Minibinder design against a ubiquitin-like domain

An arginine on one of the target's strands is the landmark of this site, with both acidic and aromatic side chains of the binder gathered against it. The target is a ubiquitin-like domain-containing protein from Percomorphaceae, and the binder is a helical minibinder of 94 residues.

Target sequence: MGKIYQVVVHGLRGEKMIIDLCNTEEQMQKMTVLQLKEKIAQRLPESAGEESLRLIFTDKMLDEDSKLLSEYGIQNLSVIHMVIKVPGGLQMSPQPSAL

Starting design: SKEKELYDIIKKEEKAPELFPYMMEIMEKLIREGRRKGKSRETLREYFEDIALVKVNEYLEEQGEESEEEREEEKERLLKIFLRMFDIMEEILQ

This is the structural model for those sequences.
Amino acid sequence: MGKIYQVVVHGLRGEKMIIDLCNTEEQMQKMTVLQLKEKIAQRLPESAGEESLRLIFTDKMLDEDSKLLSEYGIQNLSVIHMVIKVPGGLQMSPQPSAL
Amino acid sequence: SKEKELYDIIKKEEKAPELFPYMMEIMEKLIREGRRKGKSRETLREYFEDIALVKVNEYLEEQGEESEEEREEEKERLLKIFLRMFDIMEEILQ
Repeated sequence: MGKIYQVVVHGLRGEKMIIDLCNTEEQMQKMTVLQLKEKIAQRLPESAGEESLRLIFTDKMLDEDSKLLSEYGIQNLSVIHMVIKVPGGLQMSPQPSAL
Repeated sequence: SKEKELYDIIKKEEKAPELFPYMMEIMEKLIREGRRKGKSRETLREYFEDIALVKVNEYLEEQGEESEEEREEEKERLLKIFLRMFDIMEEILQ
């Protein structure tokens, strides 16, 4: 059995999950941010899609879906921090109510 | 000036001498890159808040603070300071 390339995903409240990415170096070198987000979203409740994910590696937001993980320096067993944002439901107005 | 205000904040936080310059670098990179990509100030502030939370948590875990209550209080204090610094940096880099 070949090697499995993985990352460790940390949530803000200490949640940890290990995400299997691929099993060859060639695949690892070609993996994109979008593909990582899709794999993480598969492990989350159905209310969280990849568009609701913010991923942070070291000091960088992974906000360019088409960039390769290797361009950010992400390697086997890298730690990725995850923030889940609920779209559209938290802000009814840009101003607080004037009472 | 705004530059003096940032300097004064950093000077007051002598016991975290590595964290503050590091966070300043993150702020500057995030703002400059985000503006180039057309991100709004509100979006960049949200991004920075998320990154700062992660970095403050890591910093406090390394410090080995004794109680969870003390850690949470320091986390809240540091986050408020970093968000103020972000706002100042946004004005400086206009």

All structures and binding effects described here come from computation, and none has been measured at the bench.

The arginine is target R54. Binder helix 3 runs past it and along the target's strands and neighbouring loops, while helix 2 reaches the acidic target residues D59, D63 and E64. Every mutation is in the binder. Each mutant is made from, and compared with, the template, meaning the best design so far.

Mutant 1. K39A with L53I ranks lower. In the template, binder K39 sits in a loop and grazes target D63, while L53 on helix 3 rests against target L12. The mutant has no reliable pose, so its contacts cannot be read. Branching nearer the backbone may spoil the fit at 53, but the loss of the lysine could matter too.

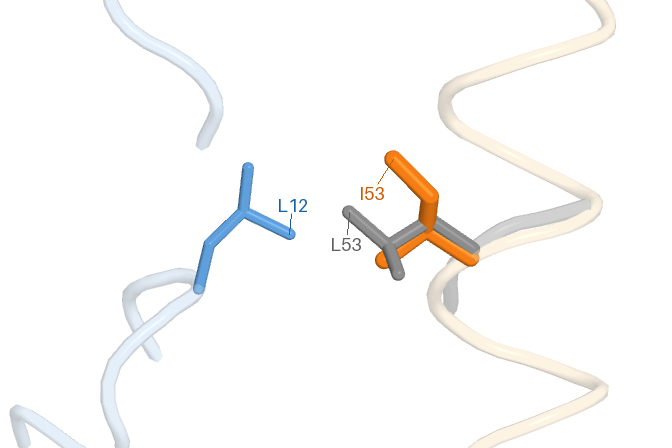
L53I beside target L12, with the mutant overlaid on the template's pose, the old side chain gray, the new one orange and target residues blue. Dashes in these pictures mark polar contacts in a single prediction; the description keeps to bonds found in a majority of the models.

Mutant 2. K29D and E76R together rank higher and become the template. Binder K29 on helix 2 only brushes target D59, and D29 makes no lasting contact. Position 76 on helix 4 has none before or after, so the contacts do not explain the gain.

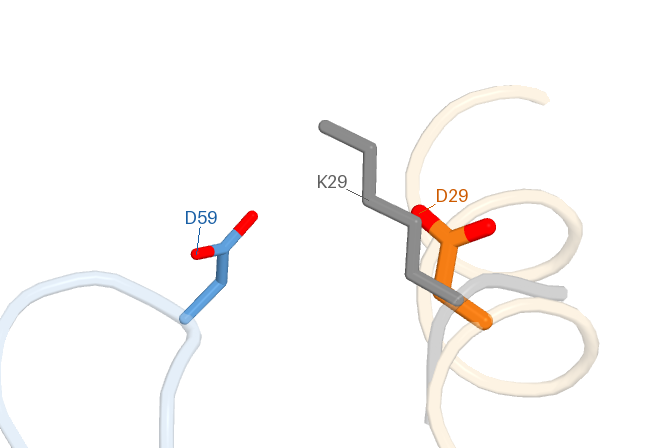
K29D with target D59.

Mutant 3. The pair P17S and Y22R is predicted to bind more tightly, and both are kept. On binder helix 2, Y22 lightly touches target D59, while P17, S17 and R22 have no steady partner in this comparison. An arginine could suit the nearby acid, and later models do show R22 in a salt bridge with D59. Replacing a proline may also help the helix.

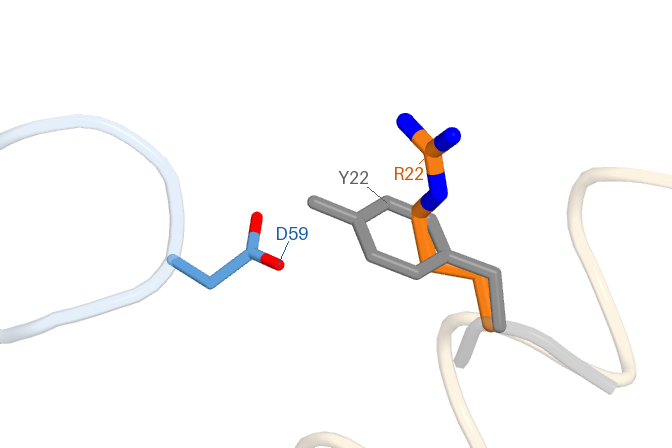
Y22R with target D59.

Mutant 4. L79M ranks about level with the template and is not kept. This helix 4 position makes no steady contact with the target as either residue, and the exchange preserves a hydrophobic side chain of similar size.

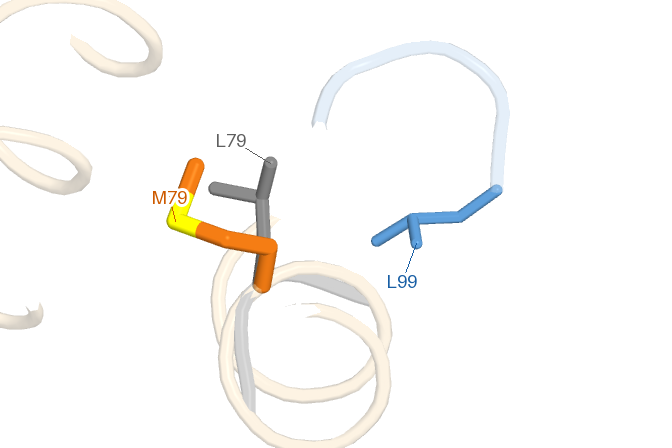
L79M with target L99, the template binder overlaid on the mutant's pose.

Mutant 5. Combining I26R with V54N gives a far lower ranking. Binder I26 on helix 2 lies against target D59, and binder V54 on helix 3 against target H81. No dependable pose emerges for the mutant. Both mutations put polar groups where nonpolar side chains meet the target, a likely cost, though their effects cannot be separated.

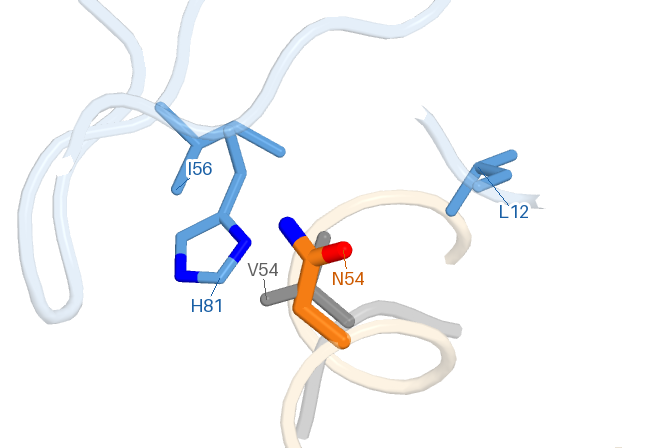
V54N with target L12, I56 and H81, the mutant overlaid on the template's pose.

Mutant 6. L30H ranks higher and is carried forward. Neither leucine nor histidine at this helix 2 position holds a contact with the target. The gain belongs to this one mutation, but the interface offers no explanation for it.

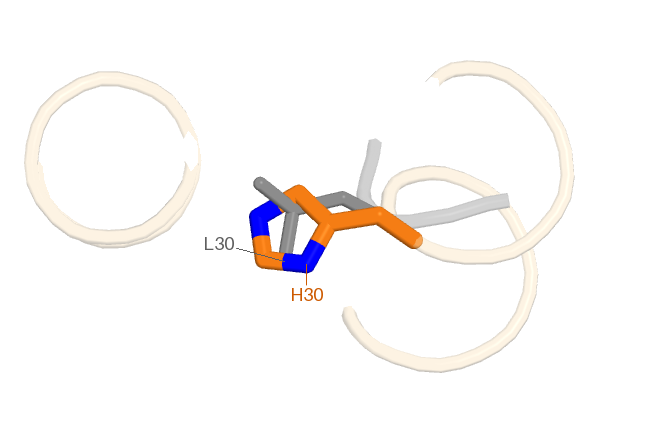
L30H, with no target residue close enough to draw.

Mutant 7. With Y47N and K80R, the binder is predicted to bind more weakly. Binder Y47 on helix 3 spreads across target R54, M61 and D63. N47 hydrogen-bonds to R54 and still touches M61, but no longer reaches D63. Position 80 on helix 4 has no steady contact either way, making the loss of the broad aromatic surface the likelier cause.

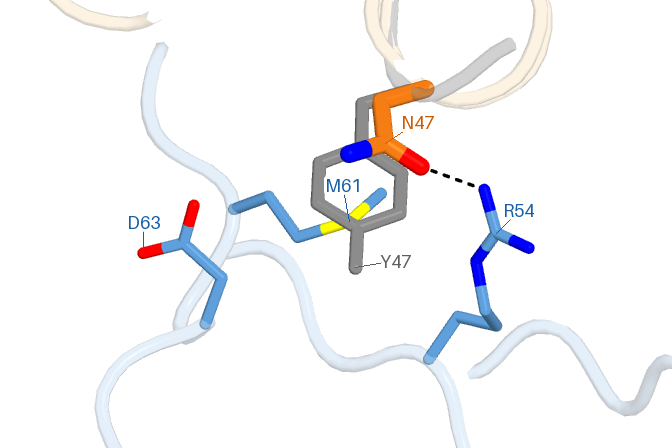
Y47N with target R54, M61 and D63.

Mutant 8. K37Q ranks lower. Binder K37 on helix 2 forms salt bridges with target D63 and E64 and also leans on E64, whereas Q37 only skims them. Glutamine is long and polar but neutral, so this single mutation suggests that the acidic loop favors a positive charge.

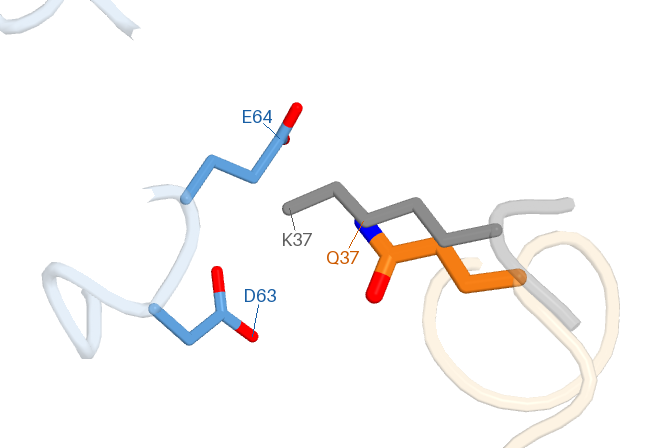
K37Q with target D63 and E64.

Mutant 9. D29K plus K55H is predicted to bind more weakly. Binder K55 on helix 3 hydrogen-bonds to the backbone of target T58, lies along target D59 and forms a salt bridge with it. The shorter, mostly neutral H55 keeps only the backbone bond. Binder R22 also loses its bridge to D59, and binder K37 comes near the like charge of target K67. Position 29 has no steady contact in either form, which points toward position 55, although the return to K29 may contribute.

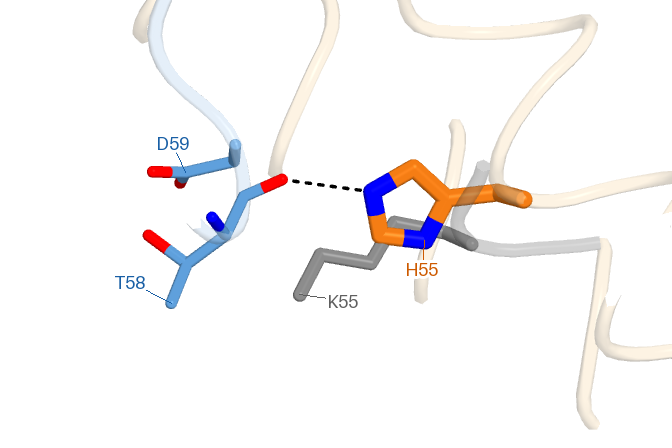
K55H with target T58 and D59.

Mutant 10. M24L and E58L rank higher, and the template takes both. Binder E58 on helix 3 both hydrogen-bonds to target H81 and presses against it, while L58 keeps only the packing. That hydrogen bond appears dispensable, perhaps because leucine covers the ring without bringing a charge against it. Position 24 on helix 2 makes no steady target contact but may share the credit.

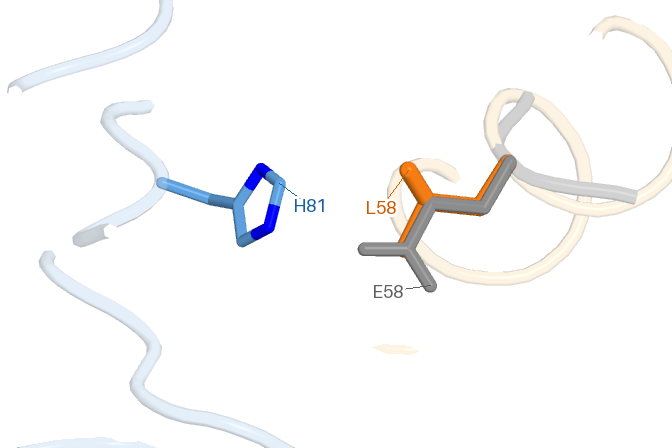
E58L with target H81.

Mutant 11. E33D with E46Q leaves the ranking essentially unchanged, and neither is kept. On binder helix 2, E33 forms a salt bridge with target K60 but lies near the like charge of target E64. D33 loses the bridge and sits near target D63 instead. On helix 3, E46 packs and pairs with target R54, which Q46 hardly reaches. These bridges seem to add little, possibly because water competes for them and binder D50 also pairs with R54.

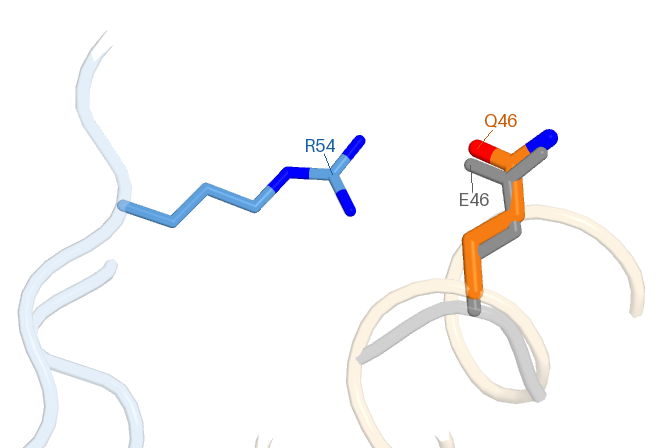
E46Q with target R54.

Mutant 12. D29Q ranks about the same, so D29 stays. The aspartate has no steady partner, and the glutamine makes only a glancing contact with target K60. A negative charge does not appear necessary at this position.

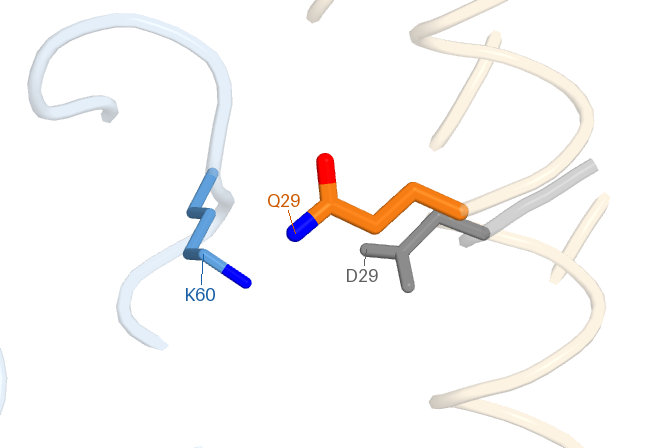
D29Q with target K60.

Mutant 13. Y47V paired with I51M is predicted to bind far more weakly. In the template, binder Y47 lies on target R54 and M61, and I51, one helical turn along, lies on target I56 and M61. The mutant cannot be placed with confidence. Shrinking the ring while making its neighbour more flexible probably disrupts their shared fit around M61.

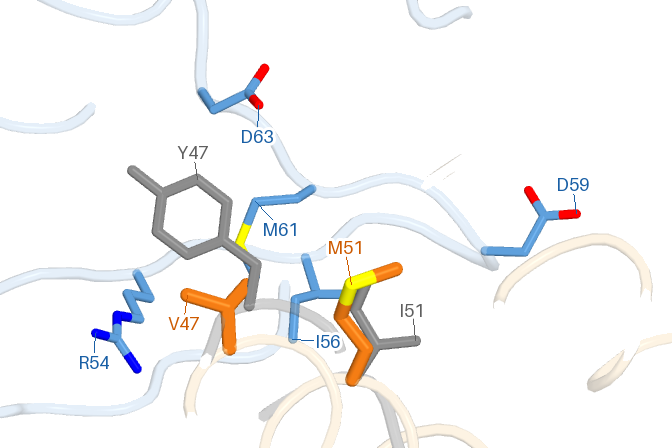
Y47V and I51M with target R54, I56, D59, M61 and D63.

Mutant 14. E3R and Q63K rank higher and join the template. Binder positions 3, on helix 1, and 63, on helix 3, have no steady target contact before or after. Added positive charge might complement the site's acidic loops at a distance, but no contact accounts for the result.

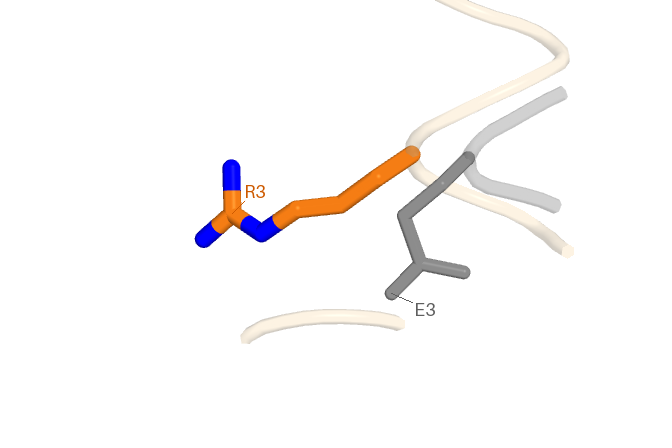
E3R, with no target residue close enough to draw.

Mutant 15. The combination of K55E and N57V ranks far lower. Binder E55 barely meets target T58 and D59, giving up the lysine's backbone hydrogen bond, packing and salt bridge. Binder R22 again loses its bridge to D59. Position 57 on helix 3 just brushes target L12 in both forms, so placing an acid beside D59 is the more plausible cause.

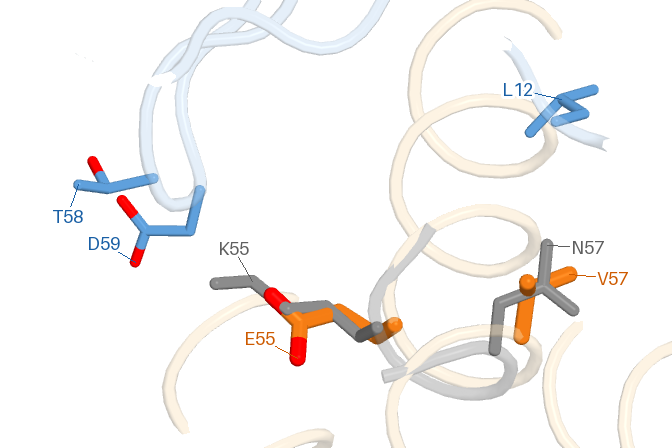
K55E and N57V with target L12, T58 and D59.

Mutant 16. Y47N with L58E is predicted to bind more weakly. As in mutant 7, binder N47 hydrogen-bonds to target R54 and touches M61 but leaves D63, and here binder I51 also loses contact with M61. Binder E58 regains its hydrogen bond to target H81. The added hydrogen bonds do not seem to make up for the lost packing.

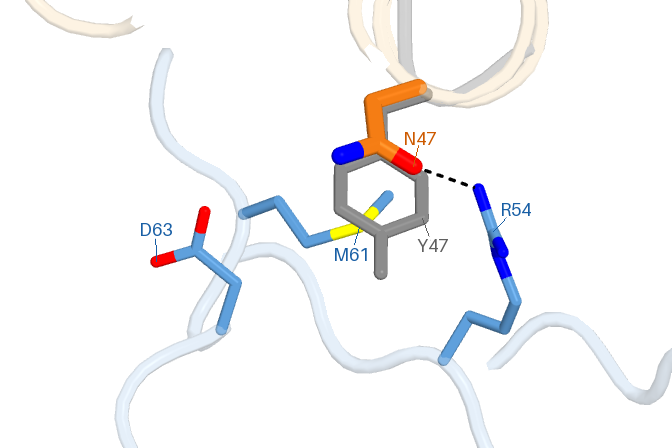
Y47N with target R54, M61 and D63.

Mutant 17. Y47R together with K55H ranks far lower. Binder R47 lies against target M61 and D63 and forms a salt bridge with D63, but leaves target R54. Binder K37 loses its own bridge to D63, suggesting competition for that acid, along with its packing on target E64. Binder D50 no longer rests on target V83. H55 again retains only the bond to the target T58 backbone, so both mutations may contribute.

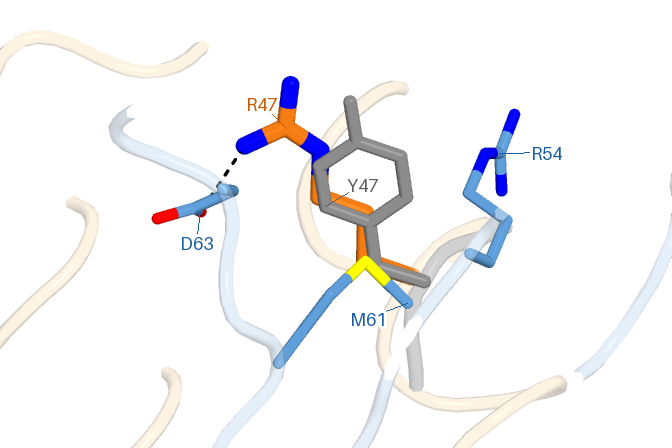
Y47R with target R54, M61 and D63.

The best design overall is mutant 14, which carries E3R, P17S, Y22R, M24L, K29D, L30H, E58L, Q63K and E76R. It ranks far higher than the starting design, and its interface is predicted with confidence.

Final design: SKRKELYDIIKKEEKASELFPRMLEIMEDHIREGRRKGKSRETLREYFEDIALVKVNLYLEEKGEESEEEREEEKRRLLKIFLRMFDIMEEILQ

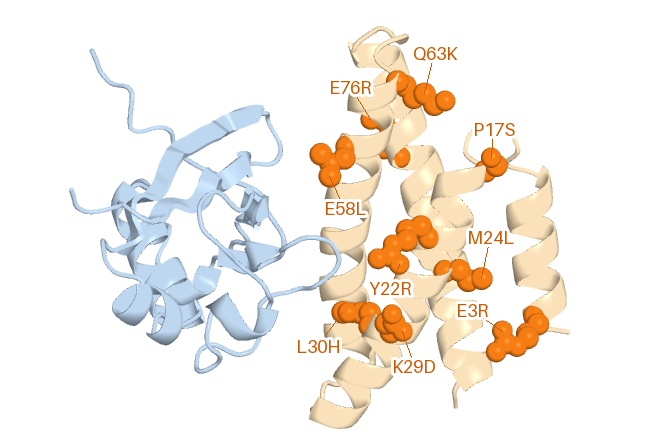
The final complex, with the target pale blue, the binder pale orange and side chains that differ from the start as orange spheres.

The predictions favor a binder whose helix 3 lays a closely fitted, largely nonpolar face on this target. That means tyrosine at binder 47 across target R54, M61 and D63, isoleucine at 51 on I56 and M61, leucine at 53 on L12, and valine at 54 and leucine at 58 by H81. Binder I26 adds packing against target D59. Most of this evidence comes from paired mutations, so it supports the face as a whole better than any one residue.

Around that face, the predictions favor long, positive side chains toward the acidic loops: binder K37 for target D63 and E64, and binder K55 for target D59 and the T58 backbone, with R22 alongside. Binder D50 pairs with target R54 and K85, though it is never mutated, and the charge at binder 46 appears less important. The changes to avoid are neutralizing K37, putting histidine or an acid at 55, and trading the ring at 47 for a smaller or charged side chain, even one that gains a hydrogen bond or salt bridge.